# Mutating a nanobody against histidinol-phosphate aminotransferase

The surface this nanobody covers on histidinol-phosphate aminotransferase from Enterobacterales consists of a stretch of helix, the loop that follows it and a little neighboring strand. All structures and binding effects described here are computational predictions, with no experimental measurement behind them.

Target sequence: MDAALASLHDDAFVTYSKKSNDTSRQILLQALDALNLDYLPSEANFVFFKLNTPLAAFQQQMKQAGILVGRAFPPADDWCRISLGTPQEMTFVAHTLKQFRSQKQL

Starting nanobody: QVQLQESGGGLVQAGGSLRLSCAASGTVYIILRFGWYRQAPGKEREFVATIGRLGSTNYADSVKGRFTISRDNAKNTVYLQMNSLKPEDTAVYYCAVRVFGREIRTYWGQGTQVTVSS

This is the structural model for those sequences.
Amino acid sequence: MDAALASLHDDAFVTYSKKSNDTSRQILLQALDALNLDYLPSEANFVFFKLNTPLAAFQQQMKQAGILVGRAFPPADDWCRISLGTPQEMTFVAHTLKQFRSQKQL
Amino acid sequence: QVQLQESGGGLVQAGGSLRLSCAASGTVYIILRFGWYRQAPGKEREFVATIGRLGSTNYADSVKGRFTISRDNAKNTVYLQMNSLKPEDTAVYYCAVRVFGREIRTYWGQGTQVTVSS
Repeated sequence: MDAALASLHDDAFVTYSKKSNDTSRQILLQALDALNLDYLPSEANFVFFKLNTPLAAFQQQMKQAGILVGRAFPPADDWCRISLGTPQEMTFVAHTLKQFRSQKQL
Repeated sequence: QVQLQESGGGLVQAGGSLRLSCAASGTVYIILRFGWYRQAPGKEREFVATIGRLGSTNYADSVKGRFTISRDNAKNTVYLQMNSLKPEDTAVYYCAVRVFGREIRTYWGQGTQVTVSS
């Protein structure tokens, strides 16, 4: 709440947050693209992508790796939502997804 | 409805090259990825290559280093450059596109014959 109010009064902060969000989005999308996963184009602060396995199993695996992911289209169980964090956080997410693919878990 | 028009197939000597093209038209939703598949006589259709929205590519092991998939987003067209062709590459080649509208759907082209003579 307080950070949101501060950002409304600081054009430099708003501009920085948009650039950081765009960078984070591209990191995640480039990983999904490389993994041959279907994702929706968006300017939002989250990404929806299609899973080939049930979401519940994927959520458990991601949680064990320290990443919380959500449901994109309730009640569908084969779409995942990832909220965009910092570029460093998205780099970790991207690395984790690539590790899951190498282990045939994705 | 999406319609796919393939072209560029034909007869070529072993060691030669061909370039396949496939243009998508009609009611165009969000195009998620293009792919090429092939089916030789008496065999099941097999994966050849795919290319994603951001240009990431994946290839079957049998064609790596010889085939190159590319796309032109402005023309909604995918290409397959096939070099160093072998008789084993003889097949009908199918273009495929995955699109998102209300759901993800895959549309297939009619196929184009590639014949590689020894």

Numbering runs sequentially along each chain, without an antibody numbering scheme. At the start, the binder's CDR2 lies against the target helix around Asp33, while CDR1 and CDR3 meet the loop from Asn36 to Pro41. Each step mutates the current lead, the best binder design so far.

## R53Y

The binder's Arg53, in CDR2, rests against target Tyr39 and Pro41 and hydrogen-bonds through its backbone to Asp33. Does R53Y weaken or strengthen predicted binding?

It weakens it greatly, and the starting design remains the lead. No reliable pose emerges. A rigid ring may be unable to follow the path of arginine's flexible, positively charged side chain.

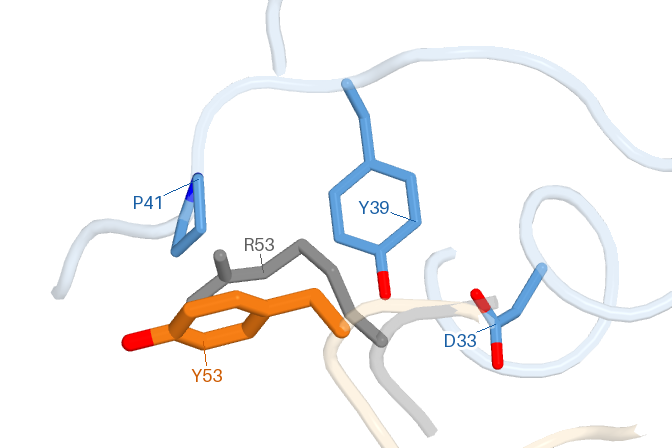
R53Y near target Asp33, Tyr39 and Pro41, with the old side chain gray, the new one orange and target residues blue. Only one of the repeated predictions is pictured each time, with dashes for its possible hydrogen bonds; the text counts only contacts that most of the models share.

## R53V and L54K

Next to Arg53, the binder's Leu54 lies on target Leu29, Gln30 and Asp33, with its own backbone bond to Asp33. What would you expect R53V with L54K to do to binding?

The prediction is much weaker binding, with no dependable placement, so the lead stays. Valine shortens one side chain and lysine puts a charge against a partly nonpolar patch; either could be responsible.

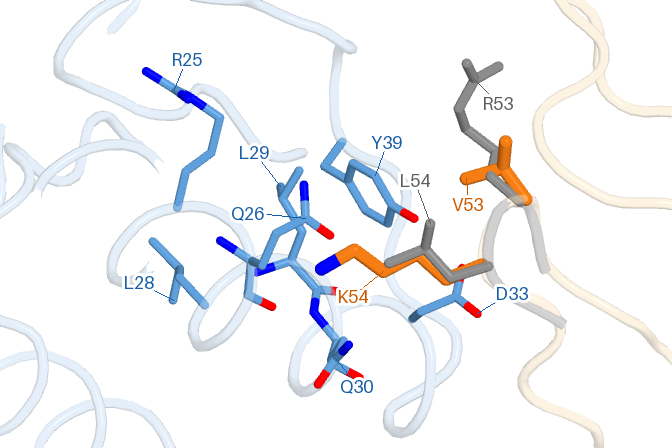
R53V and L54K laid onto the earlier pose, near target Leu29, Gln30, Asp33 and Tyr39.

## L32M and G55N

The binder's Leu32, in CDR1, touches target Asp38, and Gly55, in CDR2, makes a backbone hydrogen bond to target Asp33. Do L32M and G55N together hurt predicted binding?

No, they help, and this variant becomes the lead. Met32 reaches Tyr39 as well as Asp38, and Asn55 keeps the backbone bond. The binder's Arg98 now also leans on Asp38, while its Arg33 loses a hydrogen bond to target Asn36. Methionine's longer reach may explain the gain, but neither mutation is tested alone.

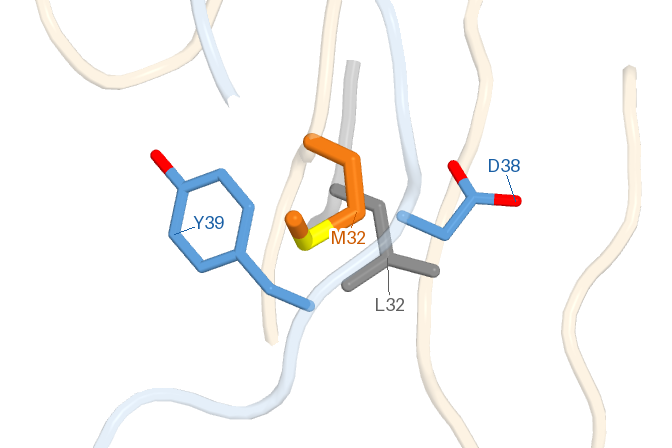
L32M beside target Asp38 and Tyr39.

## R33Y and T50I

The binder's Arg33 touches target Asn36, hydrogen-bonds to the backbone of Asn36 and Leu37, and forms a salt bridge with Asp38. Binder Thr50, in CDR2, also hydrogen-bonds to Asn36. Do R33Y and T50I damage modelled binding?

They do, severely, and the lead is unchanged. The variant cannot be placed with confidence. Losing both a positive charge and threonine's hydroxyl plausibly leaves this polar loop short of partners.

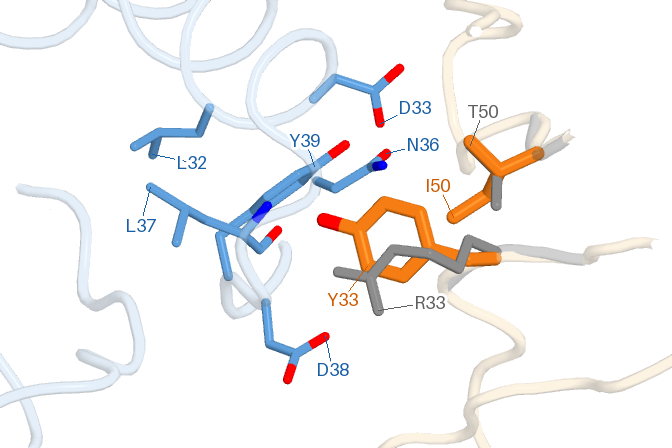
R33Y and T50I laid onto the earlier pose, near target Asn36, Leu37 and Asp38.

## R33P and I104Y

Binder Arg33 holds that same loop, while Ile104, in CDR3, contacts target Asp38, Lys50 and Trp79. Does R33P with I104Y weaken or strengthen predicted binding?

It weakens it sharply, leaving the pose uncertain and the lead in place. Proline cannot donate hydrogen bonds and restricts the backbone, and tyrosine may crowd the strand residues. Their effects cannot be separated.

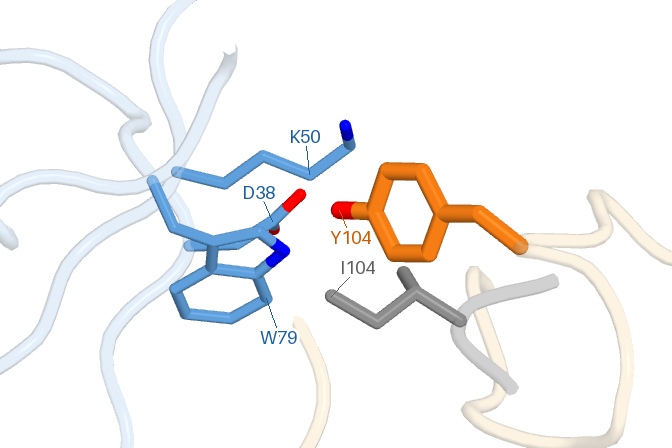
I104Y laid onto the earlier pose, beside target Asp38, Lys50 and Trp79.

## T50E

The binder's Thr50 hydrogen-bonds to target Asn36. What would you expect from T50E alone?

Predicted binding falls steeply, so the mutation is dropped. Glu50 still bonds to Asn36, so the contacts do not explain the result. A larger, negatively charged side chain may suit this acidic surface poorly.

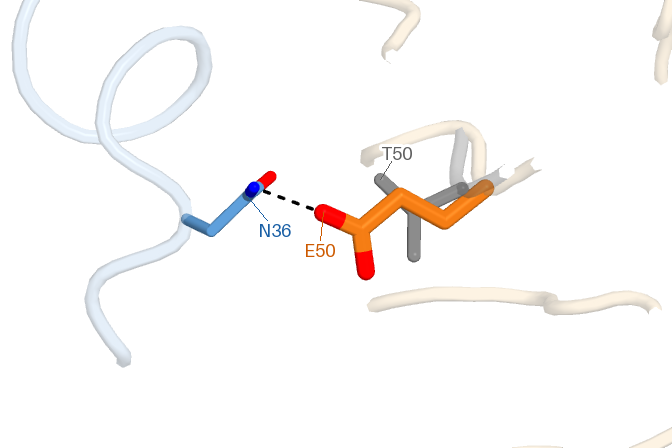
T50E beside target Asn36.

## M32V and N55M

The binder's Met32 lies against target Asp38 and Tyr39, and Asn55 bonds through its backbone to target Asp33. Would M32V with N55M hurt predicted binding?

Yes, badly. No trustworthy pose is found, and the lead stands. Valine may be too short to reach the loop, or methionine may suit the CDR2 turn less well than glycine and asparagine, which adopt unusual backbone angles readily.

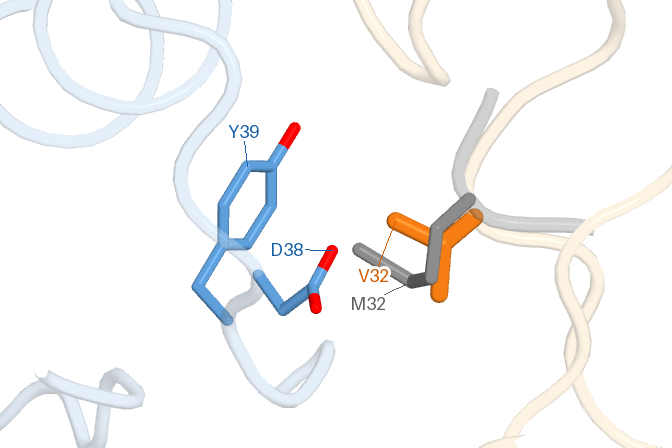
M32V beside target Asp38 and Tyr39.

## L54N and S56R

The binder's Leu54 covers target Leu29, Gln30, Asp33 and Tyr39. Its CDR2 neighbor Ser56 nestles against Asp33 and Ala34, bonding to Asp33 through both backbone and side chain, and to the backbone of Ala34. Do L54N and S56R damage modelled binding?

They do, heavily, and neither is kept. The binder's placement becomes unreliable. Asparagine gives up nonpolar surface, and arginine probably needs more room than serine's niche offers.

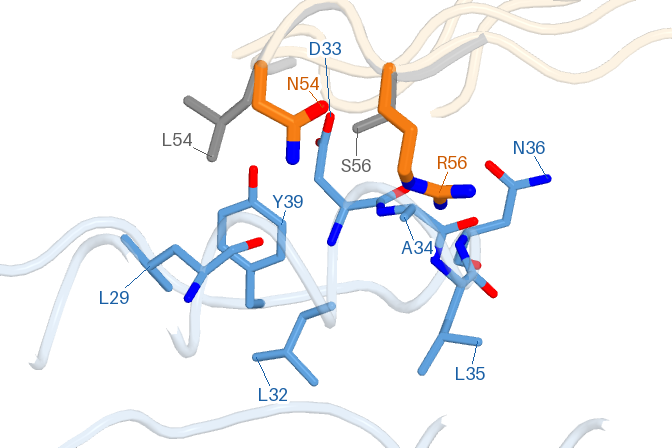
L54N and S56R laid onto the earlier pose, near target Leu29, Asp33, Ala34 and Tyr39.

## F100L

The binder's Phe100, in CDR3, rests on target Leu40. Does F100L weaken or strengthen predicted binding?

It strengthens it, and Leu100 joins the lead. Leucine only grazes Tyr39 and Leu40, so added contact does not account for the gain. Perhaps a smaller nonpolar side chain lets CDR3 settle more easily.

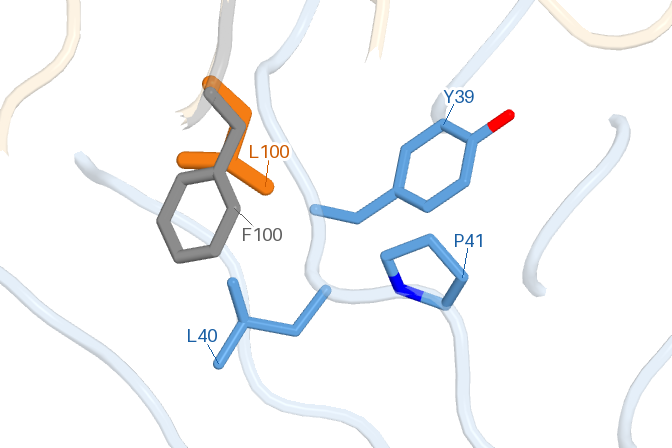
F100L near target Tyr39, Leu40 and Pro41.

## V28T and F34M

The binder's Val28 and Phe34, both in CDR1, have no consistent contact with the target. What, if anything, would you expect V28T with F34M to do?

Predicted binding improves, and both are carried forward. Neither new residue makes steady contact either. Meanwhile, binder Thr50 loses its bond to target Asn36, Arg53 leaves target Pro41, and Ile104 leaves target Trp79. These changes do not explain the gain, which may come indirectly from the shape of CDR1.

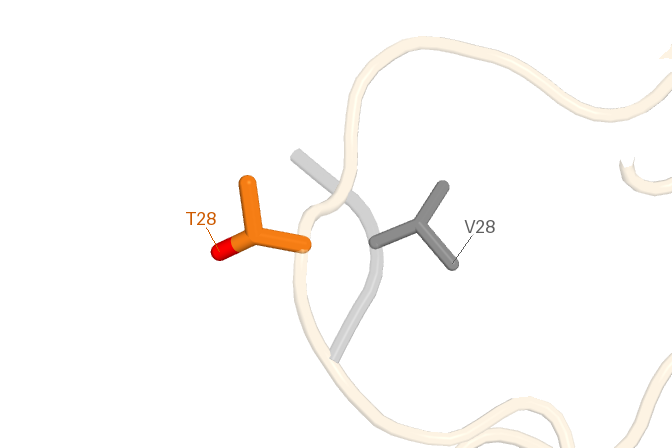
V28T with the old binder laid onto the new pose, and no target residue close enough to draw.

## T50V and R98E

The binder's Thr50 now only brushes target Asn36, while Arg98, in CDR3, lies against target Asp38 and forms a salt bridge with it. Would T50V with R98E hurt predicted binding?

Yes, greatly, and the lead is retained. The model finds no convincing pose. Glutamate facing aspartate would turn attraction into repulsion, though valine may contribute too.

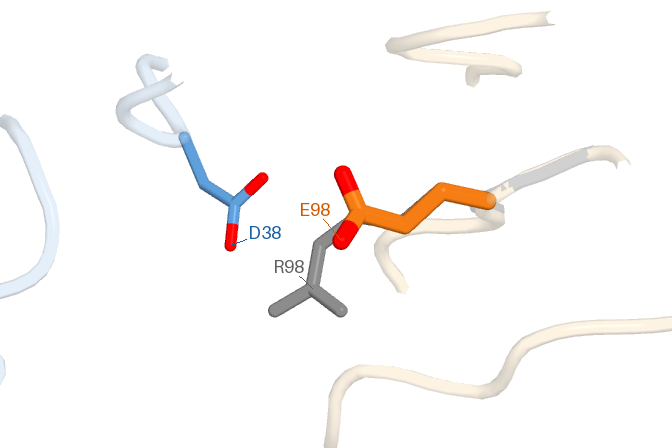
R98E laid onto the earlier pose, beside target Asp38.

## L54W

The binder's Leu54 sits among target Leu29, Gln30, Asp33 and Tyr39, with a backbone bond to Asp33. Does L54W damage modelled binding?

It does, severely, so leucine stays. No pose is well supported. Since this mutation comes alone, it suggests that nonpolar character is not enough: tryptophan is probably too bulky to let CDR2 lie close to the helix.

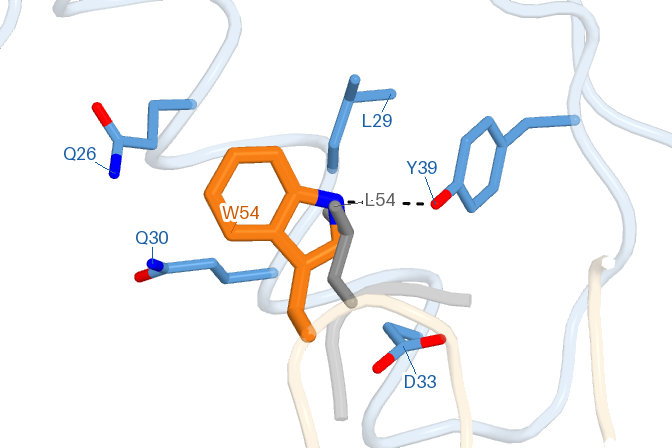
L54W near target Gln26, Leu29, Gln30, Asp33 and Tyr39.

## M32N and R98N

Binder Met32 and Arg98 both touch target Asp38, with Met32 extending to Tyr39 and Arg98 supplying a salt bridge. Does M32N with R98N weaken or strengthen predicted binding?

It weakens it drastically; the pose is in doubt and the lead holds. Two short, neutral amides probably cannot replace the reach and charge removed, though their separate costs are unknown.

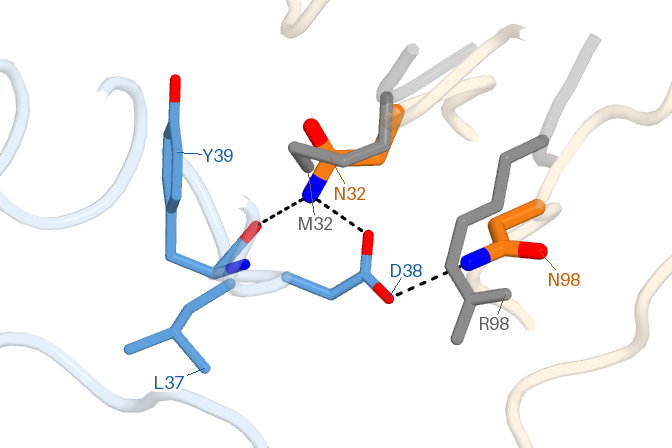
M32N and R98N near target Leu37, Asp38 and Tyr39.

## M32W

The binder's Met32 lies along target Asp38 and Tyr39. What would you expect M32W to do by itself?

Binding is predicted to be far weaker, with no secure placement, so methionine stays. The position accommodates leucine and methionine, but a broad, rigid ring system may not fit against the loop.

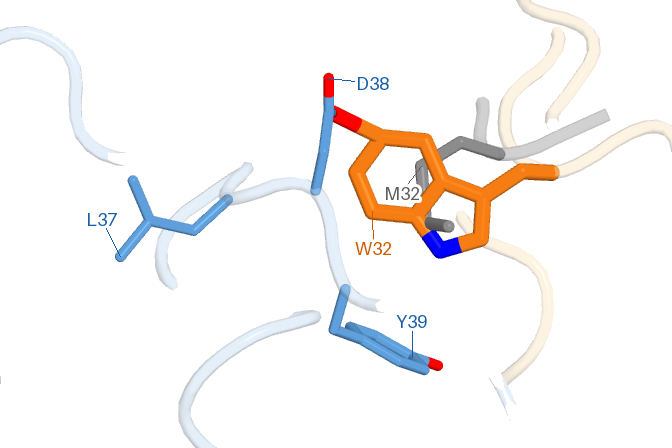
M32W near target Leu37, Asp38 and Tyr39.

## T50L and L54F

Binder Thr50 skims target Asn36, and binder Leu54 covers target Leu29, Gln30, Asp33 and Tyr39. Would T50L with L54F hurt predicted binding?

Yes, by a wide margin, and the lead is unchanged. Leu50 still only skims Asn36, while Phe54 keeps the backbone bond to Asp33 and trades Tyr39 for Gln26. Binder Leu100 and Ile104 gain contact with target Pro41 and Trp79, respectively. However, binder Asn55 and Ser56 lose their backbone bonds to Asp33, and Ser56 loses its bond to Ala34. One or both larger side chains may pry CDR2 from the helix, at a cost the added contacts do not repay.

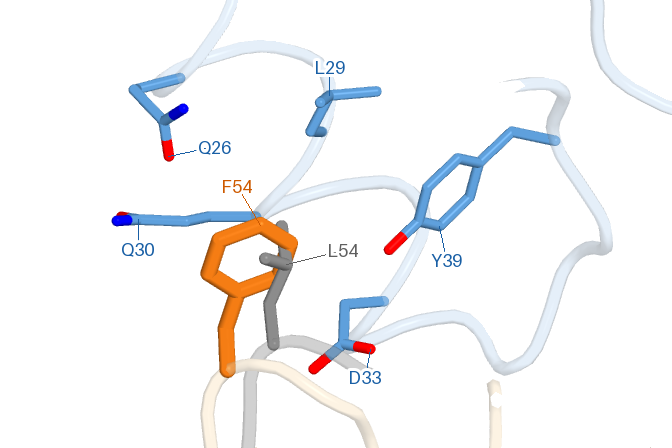
L54F near target Gln26, Leu29, Gln30, Asp33 and Tyr39.

## R53G and S56N

The binder's Arg53 now holds target Asp33 only through its backbone, while Ser56 bonds to both Asp33 and Ala34. Do R53G and S56N damage modelled binding?

They do, markedly, leaving no credible pose, and both are discarded. Glycine could loosen the turn, and asparagine may be too long to reproduce serine's hydrogen bonds.

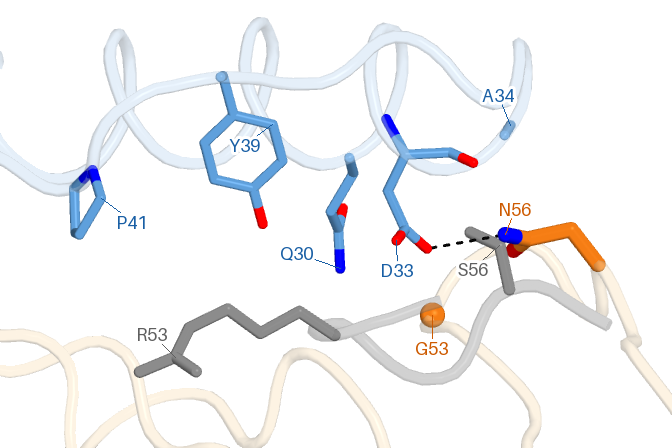
R53G and S56N near target Gln30, Asp33, Ala34, Tyr39 and Pro41.

## R33W and S56T

Binder Arg33 touches target Asn36 and bonds to its side chain and backbone, while binder Ser56 grips target Asp33 and Ala34. Does R33W with S56T weaken or strengthen predicted binding?

It weakens it greatly. The pose is unresolved and the lead stays. Tryptophan lacks arginine's array of hydrogen-bond donors, and threonine's extra methyl might crowd the helix, but neither is isolated.

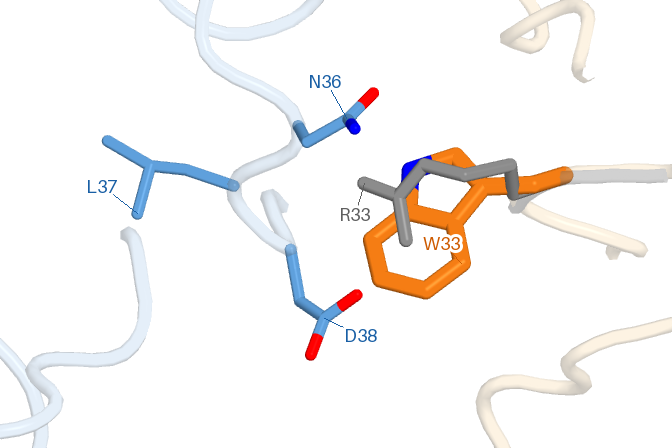
R33W laid onto the earlier pose, near target Asn36, Leu37 and Asp38.

## S56N and L100N

The binder's Ser56 bonds to target Asp33 and Ala34, and Leu100 now rests against target Asp38. What would you expect from S56N with L100N?

Predicted binding is much poorer, with no reliable pose, so neither is adopted. Asn56 appears in both this variant and an earlier weakened one, which casts suspicion on it, but a polar residue at position 100 could also be costly.

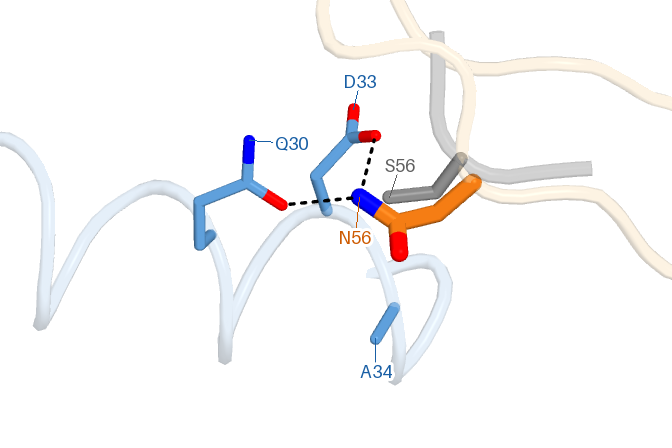
S56N near target Gln30, Asp33 and Ala34.

## The resulting design

The best design overall carries V28T, L32M, F34M, G55N and F100L. It is predicted to bind far better than the start, and its interface is modelled with confidence.

Final nanobody: QVQLQESGGGLVQAGGSLRLSCAASGTTYIIMRMGWYRQAPGKEREFVATIGRLNSTNYADSVKGRFTISRDNAKNTVYLQMNSLKPEDTAVYYCAVRVLGREIRTYWGQGTQVTVSS

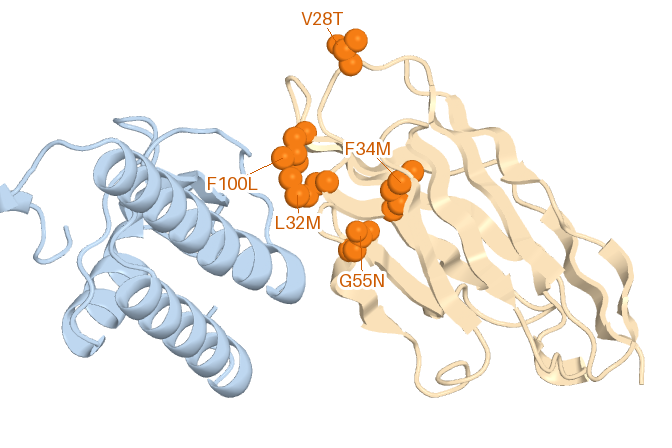
The whole final complex, with the target pale blue, the binder pale orange and side chains that differ from the start as orange spheres.

## What this target wants from a binder

On the helix, the predictions favor a close-fitting CDR2 whose backbone at positions 53 to 56 hydrogen-bonds to target Asp33. They favor arginine at 53, leucine at 54 to cover the patch around target Leu29, and a small serine at 56 to bond to both Asp33 and Ala34. Asparagine and glycine both fit at 55.

Along the loop, they favor binder Arg33 as a hydrogen-bond donor to target Asn36 and binder Arg98 as the charge partner of target Asp38. Moderate-sized nonpolar side chains complete the interface: binder Ile30 on target Pro41, Met32 on Asp38 and Tyr39, Leu100 on Asp38, and Ile104 on Lys50. Binder Thr28 and Met34 are favored as a pair despite making no steady contact.

The clearest things to avoid, each tested alone, are tryptophan at binder position 32 or 54, tyrosine at 53 and glutamate at 50. Replacing Arg33, Ser56 or Arg98 also looks unfavorable, though that evidence comes only from paired mutations. Overall, the predictions favor preserving the hydrogen bonds to the helix over adding bulk for extra contact.